A binder to this site on a recombinase family protein from Streptosporangium faces a mixed chemical problem. Exposed leucine and isoleucine side chains lie among acidic and basic groups, on a surface made of strand, loop and helix. Covering the nonpolar parts also takes water away from their polar neighbours, which then need new partners.

Target sequence: MTSPSELLDTSPTRAIGYMCIAADTDPVEIAQLREGISAYAAGKGLHLLDVLIDTSGAGTSAFAELIEALREQDASVVIVPAITHLARFPGLQQALIGLLKDARALVMEIVPQVIPLQHDGGQL

Starting nanobody (VHH) sequence: QVQLQESGGGLVQPGGSLRLSCAASGTLISLNLMGWYRQAPGKERELVASIFSLGNTNYAESVEGRFTISRDNVKNTLYLQMNSLKPEDTAMYYCRDRSLGSWGQGTQVTVSS

Folding the sequences together gives this model.
């Protein structure tokens, strides 16, 4: 199979936005989050294909949709408003980041996680 | 309140054509990843075709070259043009807003002589 990258493509890297919101979230807030993701993608030179939204609070079914959408378009970046949109707990966050890495996608956060001071503290 | 209403299904002979429609309200399909799915009796629902908000499309291998997904952003309506229909295309067809996870009620397509 010939991947898009084998032809020295000058097109921007493809991205998909992902967010988890409560089912009763105000449509204005949803629009603002979408706009934030779009502005972030533009500022990073990314081609934003779509934004997927999980309203279940668990995120598991929408995460499967994210994996499939990434594969359909060979997208390699997932943009989230904050890492908590991926999962509530750091262990699960790292597990899901690992699954995305296996699918050749990296997570970019608009609002980076603040990590307690440690020797090698970092942000995603 | 997102609502998706499919129409255009029916009984058709092998080799025939149908055009399915999905009228949407409560959402703008131009902003969302949209898809058509189908479910044959006793089988799991499968993705048939998708269209991304910027217009990129994908198709299941079994329908590529025969089916075309499209949309009319003014009418807020998603379409599936199905040509060269085969008996194995017999299924209930569903419209889905994949960005929000919403499903339509489905429209039956039956390909039989």
């Amino acid at each position: 199979m010939t991947s898009p990258s084998e032809l020295l493509d000058t097109s921007p890297t493809r991205a998909i936005g992902y967010m988890c919101i409560a089912a009763d979230t105000d449509p204005v807030e949803i629009a603002q989050l979408r706009e934030g993701i779009s502005a972030y993608a533009a500022g990073k030179g990314l081609h934003l294909l779509d934004v997927l939204i999980d309203t279940s609070g668990a995120g598991t079914s929408a995460f499967a949709e994210l994996i499939e959408a990434l594969r359909e378009q060979d997208a390699s970046v997932v943009i989230v408003p904050a890492i908590t949109h991926l999962a509530r707990f750091p262990g699960l966050q790292q597990a899901l980041i690992g699954l995305l890495k296996d699918a050749r996608a990296l997570v970019m956060e608009i609002v980076p996680q603040v990590i307690p001071l440690q020797h090698d503290g970092g942000q995603l | 309140q997102v609502q998706l209403q499919e129409s255009g299904g029916g009984l058709v002979q092998p080799g025939g054509s149908l055009r399915l429609s999905c009228a949407a309200s409560g959402t703008l399909i131009s902003l969302n990843l949209m898809g058509w799915y189908r479910q044959a009796p006793g089988k799991e629902r499968e993705l048939v075709a998708s269209i991304f908000s910027l217009g990129n499309t994908n198709y299941a291998e079994s329908v590529e070259g025969r089916f075309t997904i499209s949309r009319d952003n003014v009418k807020n309506t998603l379409y599936l043009q199905m040509n060269s229909l085969k008996p194995e295309d017999t299924a209930m067809y569903y419209c889905r807003d994949r960005s929000l996870g919403s499903w339509g009620q489905g429209t039956q397509v039956t390909v039989s002589s």

All structures and binding outcomes here are computed predictions, and none comes from an experiment. Residues are numbered sequentially along each chain, not by an antibody scheme. Each design is made from, and compared with, the best so far, called the reference.

In the starting model, the binder's CDR1 meets target Arg34, Asp50 and Leu52. CDR2 spans the target loop from Leu48 to Asp50 and the helix bearing Ala69, Glu72 and Gln73, while CDR3 forms salt bridges with target Glu65 and Glu72.

The first design combines L54R and N56I in CDR2. Binder Leu54 rests on target Leu48, and binder Asn56 lies against target Leu49 and hydrogen bonds to Gln73. Predicted binding is far weaker, and the model finds no reliable placement for the nanobody. Adding a charge beside a leucine or removing a hydrogen bond could each be costly, but their effects cannot be separated.

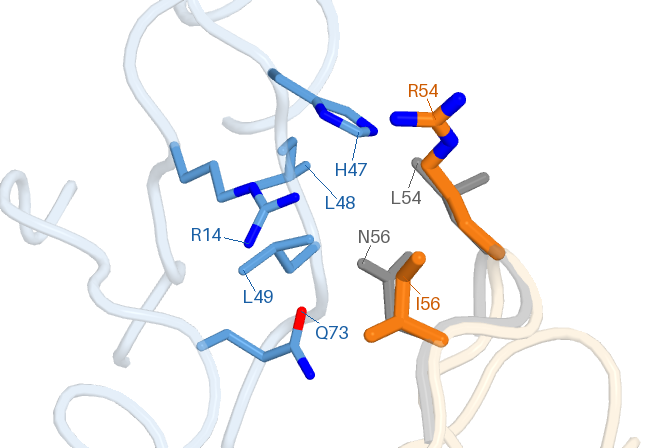
L54R and N56I overlaid on the reference pose near target Leu48, Leu49 and Gln73, with old side chains gray, new ones orange and target residues blue. Dashes in these pictures mark polar contacts in a single prediction; the text counts only contacts that most of the models share.

The next design pairs L28I in CDR1 with R96K in CDR3. Binder Leu28 has no persistent target contact, while Arg96 forms a salt bridge with target Glu65. This design is predicted to bind better and becomes the reference. Lys96 keeps the bridge, Ile28 still lacks a steady partner, and binder Ser99 now touches target Leu52. A subtle resettling of the loops may be responsible, though the contacts single out neither substitution.

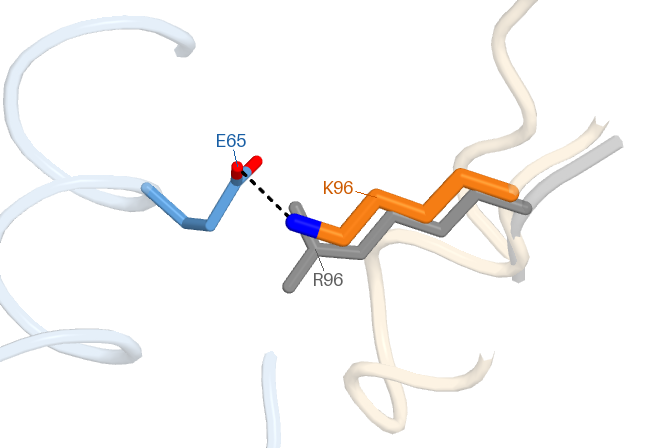
R96K beside target Glu65.

S30Y puts an aromatic ring in CDR1, replacing a serine that makes no lasting contact with the target. Predicted affinity is much lower, and the substitution is dropped. No dependable complex emerges, and the contacts do not explain why.

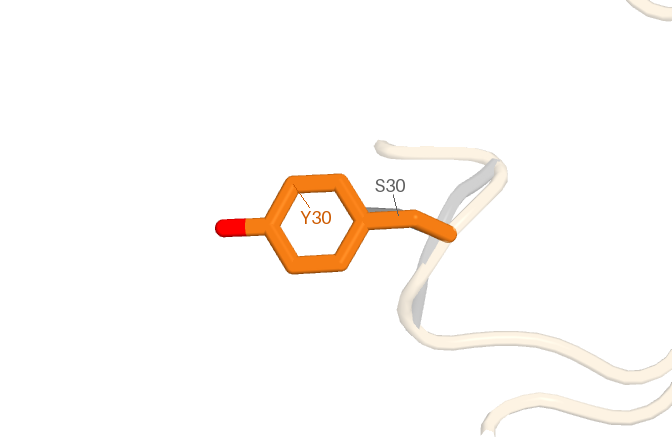
S30Y overlaid on the reference pose, with no target residue near enough to draw.

S53D changes a CDR2 serine that hydrogen bonds to the backbone of target Leu49 and, through its own backbone, to target Asp50. The design comes out far behind in the prediction, without a trustworthy binding mode. The new carboxylate would sit near that of Asp50, so repulsion is a likely cause.

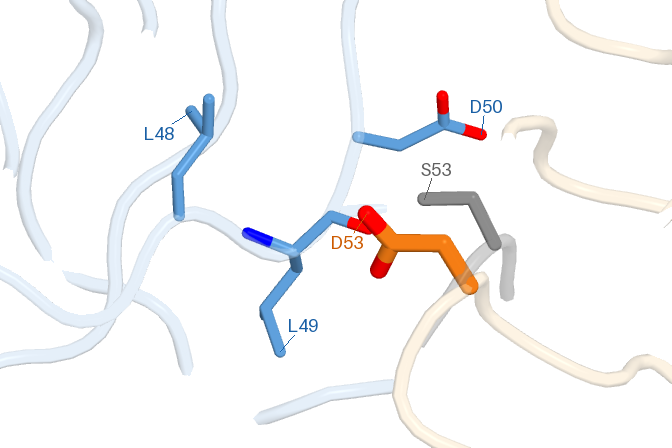
S53D with target Leu48, Leu49 and Asp50.

F52V and S99M alter CDR2 and CDR3 together. Binder Phe52 lies against target Leu49, Ala69, Glu72 and Gln73. Binder Ser99 touches target Leu52 and hydrogen bonds to Asp50 and the backbones of Val51 and Ile53. The pair is predicted to impair binding severely, leaving the pose uncertain. Valine probably cannot span loop and helix as the ring does, and methionine lacks serine's hydroxyl and may crowd the strand. Either could suffice.

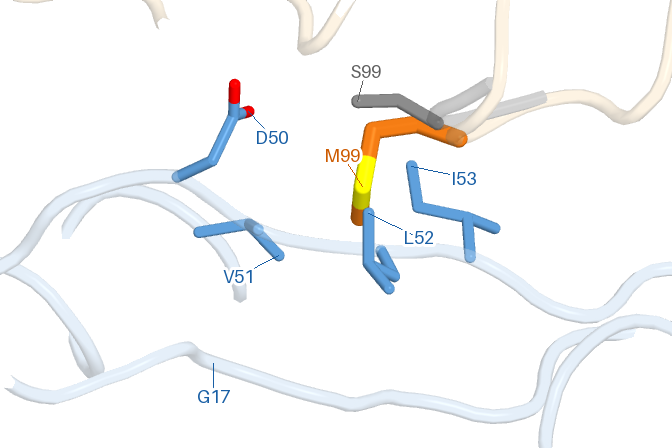
S99M overlaid on the reference pose, along target Asp50, Val51, Leu52 and Ile53.

S53R and L54F are neighbours in CDR2. In the reference, Ser53 bonds to target Leu49 and Asp50, and Leu54 leans on target His47. Predicted binding is stronger, and both substitutions are carried forward. Arg53 keeps its backbone bond to target Asp50 and lies against that residue, although it also nears the like charge of target Arg34. Phe54 covers target Leu48, Leu49 and Asp50, and both new residues form main-chain hydrogen bonds with Leu49. Broader coverage of the loop and a positive charge near its aspartate plausibly outweigh any repulsion.

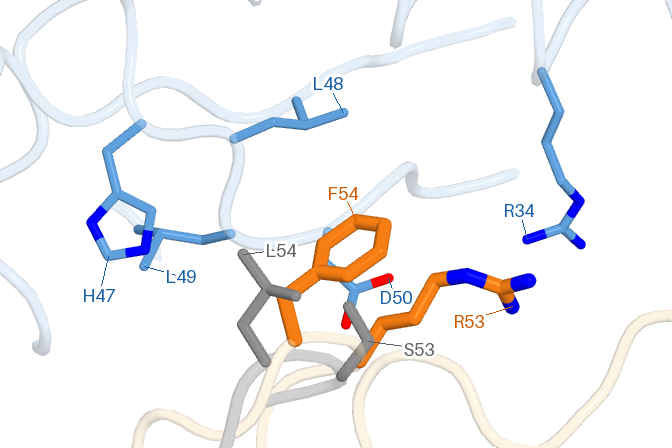
S53R and L54F with target Arg34 and the loop from His47 to Asp50.

In CDR1, I29W accompanies N32L. Binder Ile29 only grazes target Arg34, whereas Asn32 touches target Asp50 and hydrogen bonds to Arg34 and the Val51 backbone. The design is predicted to bind far worse and cannot be placed with confidence. Leucine would bring a nonpolar side chain among polar partners, and tryptophan may be too bulky.

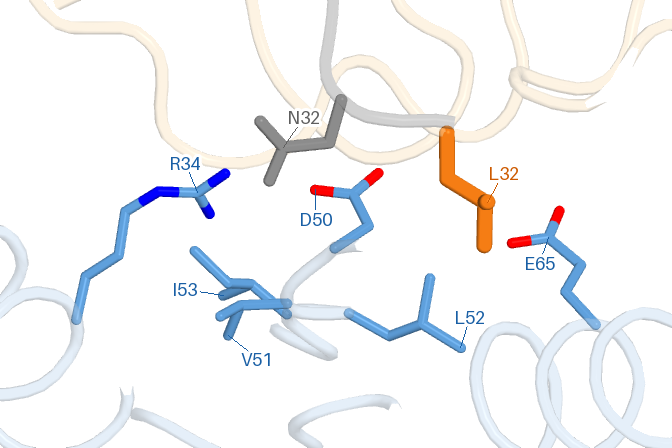
N32L near target Arg34, Asp50, Val51 and Ile53.

S30Y is now made on the reference that carries Arg53 and Phe54, where Ser30 still has no steady partner. It comes out ahead in the prediction and is kept. Tyr30 settles against target Arg34, while binder Asn32 gives up its bond to target Val51. An aromatic ring suits arginine's flat, positive end group, which may explain the gain. The same substitution fared badly earlier, so its value appears to depend on the intervening CDR2 changes.

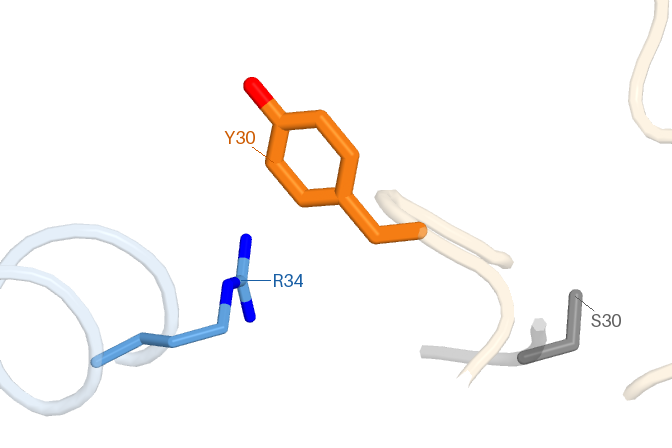
S30Y beside target Arg34, with the old binder overlaid on the new pose.

N32S and N56D follow. Binder Asn32 now only brushes target Asp50, Val51 and Ile53, while Asn56 contacts target Leu49 and bonds to Gln73. Predicted affinity is lower, so the reference stands. Ser32 scarcely reaches target Asp50, and Asp56 bonds to target His47 while staying on Leu49. Despite some new packing on target Glu72, binder Tyr30 loses target Arg34, and binder Asn58 loses its hydrogen bonds to the helix. These indirect losses may account for the result.

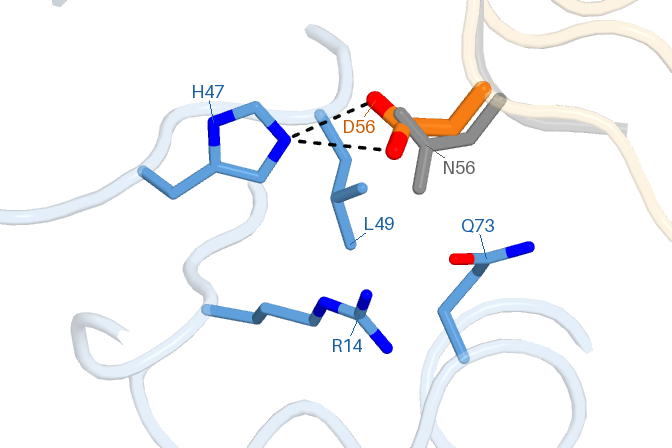
N56D among target Arg14, His47, Leu49 and Gln73.

Y30E and N32R place opposite charges in CDR1, replacing the ring on target Arg34 and the asparagine that skims target Asp50, Val51 and Ile53. Predicted binding is much weaker, with no convincing pose. Although glutamate might seem a match for Arg34, and arginine for Asp50, losing the ring or forcing a long side chain into position 32 probably costs more than such pairing offers.

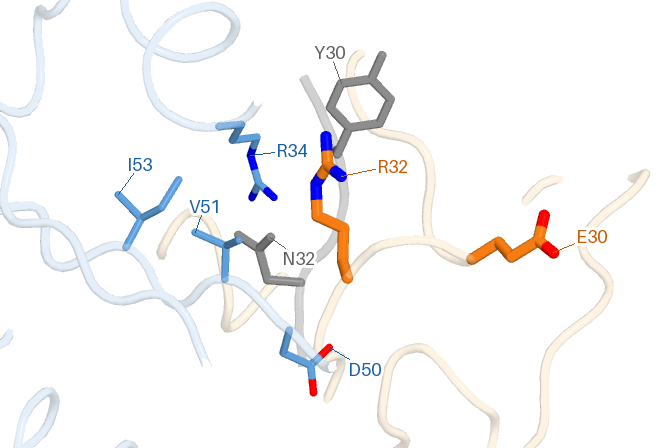
Y30E and N32R with target Arg34, Asp50, Val51 and Ile53.

Another design joins I29V to N56D. Binder Ile29 touches target Pro27, and Asn56 has its contacts with target Leu49 and Gln73. Predicted affinity is higher, making this the new reference. Val29 has no regular contact, and binder Arg53 loses its main-chain bond to target Leu49. Asp56, however, stays on Leu49, hydrogen bonds to target His47 and forms a salt bridge with target Arg14. That bridge, absent when N56D came with N32S, is a plausible source of the gain, though I29V may contribute.

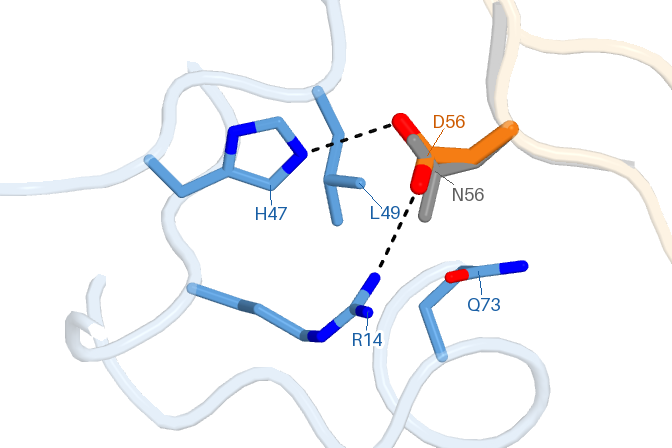
N56D with target Arg14, His47, Leu49 and Gln73.

Y30M exchanges the tyrosine on target Arg34 for a flexible, nonpolar chain. The substitution is predicted to impair binding. Met30 finds no stable partner, binder Ile28 loses a contact it has by now made with target Pro27, and binder Arg53 again sits close to Arg34. Hydrophobic character alone seems an inadequate replacement for the ring.

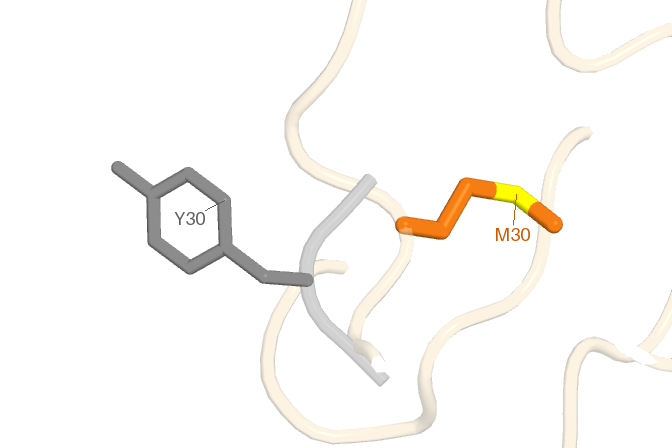
Y30M with the old binder overlaid on the new pose and no target residue within drawing range.

N32F and N58K change CDR1 and CDR2. Binder Asn32 lightly touches target Arg34, Asp50, Val51 and Ile53, and Asn58 hydrogen bonds to target Gln73 and the Glu72 backbone. In the prediction, the design falls far behind. Phe32 reaches Arg34, and Lys58 holds Glu72 but lacks the Gln73 bond. The pose shifts, taking binder Leu33 off target Leu52 and binder Phe52 off target Leu49 and Asp50. The larger side chains may gain peripheral contacts at the expense of central ones.

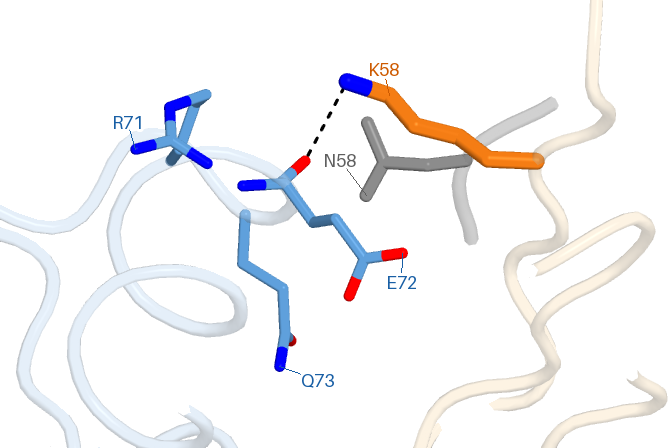
N58K beside target Arg71, Glu72 and Gln73.

T57G in CDR2 comes with L100F in CDR3. The backbone of binder Thr57 bonds to target Gln73, and Leu100 rests on target Ile53. The pair is predicted to bind much worse, and no reliable arrangement is found. Glycine could still make the backbone bond but may loosen the loop, while phenylalanine may not fit where leucine does.

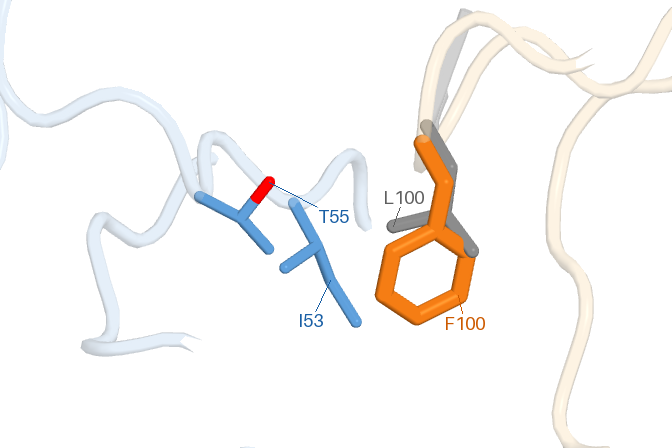
L100F overlaid on the reference pose near target Ile53 and Thr55.

R98N replaces the CDR3 arginine that forms salt bridges with both Glu65 and Glu72 on the target helix. Predicted affinity is far lower, and the binding mode is unresolved. A short, neutral asparagine can make neither bridge, which suggests that this charge pairing anchors the interface.

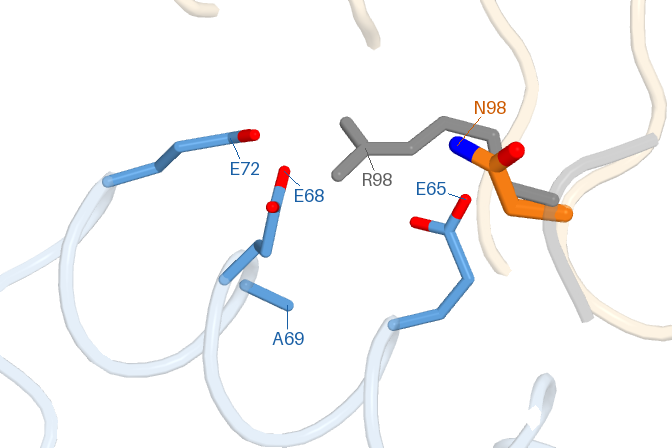
R98N overlaid on the reference pose, facing target Glu65, Glu68, Ala69 and Glu72.

Y30S returns the starting serine to CDR1, in place of the tyrosine that lies against target Arg34. This design is predicted to bind worse, so the tyrosine stays. Ser30 makes no lasting contact, binder Ile28 comes off target Pro27, and binder Phe52 comes off target Asp50. As with Y30M, binder Arg53 ends up near the positive charge of target Arg34. Together, the two results suggest that the ring helps both to seat CDR1 and to keep these arginines apart.

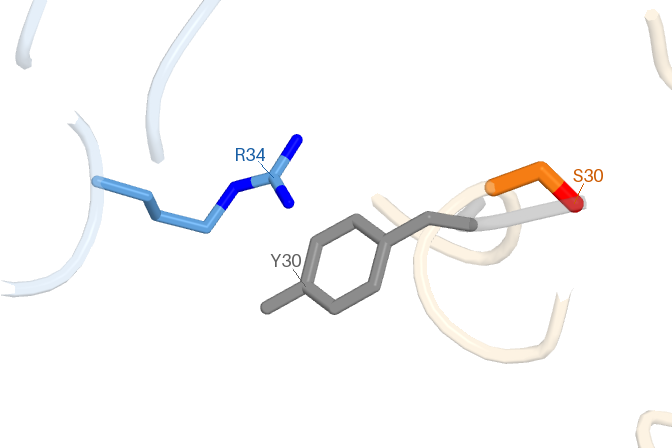
Y30S beside target Arg34.

D56S and N58Q both lie in CDR2. Binder Asp56 engages target Arg14, His47 and Leu49, and Asn58 bonds to target Glu72 and Gln73. Predicted binding is far weaker, and the model settles on no credible complex. Serine cannot form the salt bridge, and glutamine's extra carbon may move its amide out of register, but the share of each is unknown.

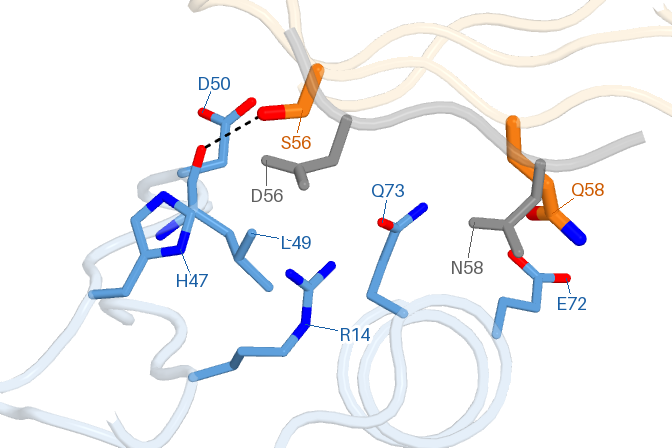
D56S and N58Q with target Arg14, His47, Leu49, Glu72 and Gln73.

The best design overall carries L28I, I29V, S30Y, S53R, L54F, N56D and R96K. It is predicted to bind far better than the starting nanobody, and its interface is modelled with confidence.

Final nanobody sequence: QVQLQESGGGLVQPGGSLRLSCAASGTIVYLNLMGWYRQAPGKERELVASIFRFGDTNYAESVEGRFTISRDNVKNTLYLQMNSLKPEDTAMYYCKDRSLGSWGQGTQVTVSS

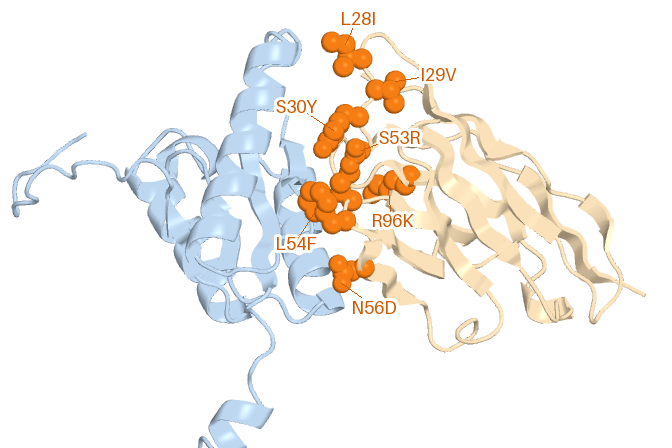
The whole final complex, with the target pale blue, the binder pale orange and the side chains that differ from the start shown as orange spheres.

The predictions favor a binder that covers the target's nonpolar patches and matches the charges around them. At the centre, that means aromatic rings at binder positions 52 and 54 over the target loop from Leu48 to Asp50, with binder Leu33 and Leu100 on target Leu52 and Ile53. Toward the acidic helix, they favor arginine at 98, reaching target Glu65 and Glu72, supported by a positive side chain at 96. Arginine at 53 lies against target Asp50, and aspartate at 56 pairs with target Arg14. Tyrosine at 30 suits target Arg34, but it helps only in designs that already carry Arg53 and Phe54. Small polar side chains complete the fit, with binder Ser50 and Asn58 on the helix and Ser99 along the strand.

The predictions disfavor an acid at binder position 53, a short neutral side chain at 98, and removing the ring at 30 once it is seated. Every design that replaces binder Asn32 or Asn58 also falls behind, as do those that shrink position 52 or enlarge 99 or 100. Each of these carries two substitutions, so they argue for caution at those positions without showing which change is responsible.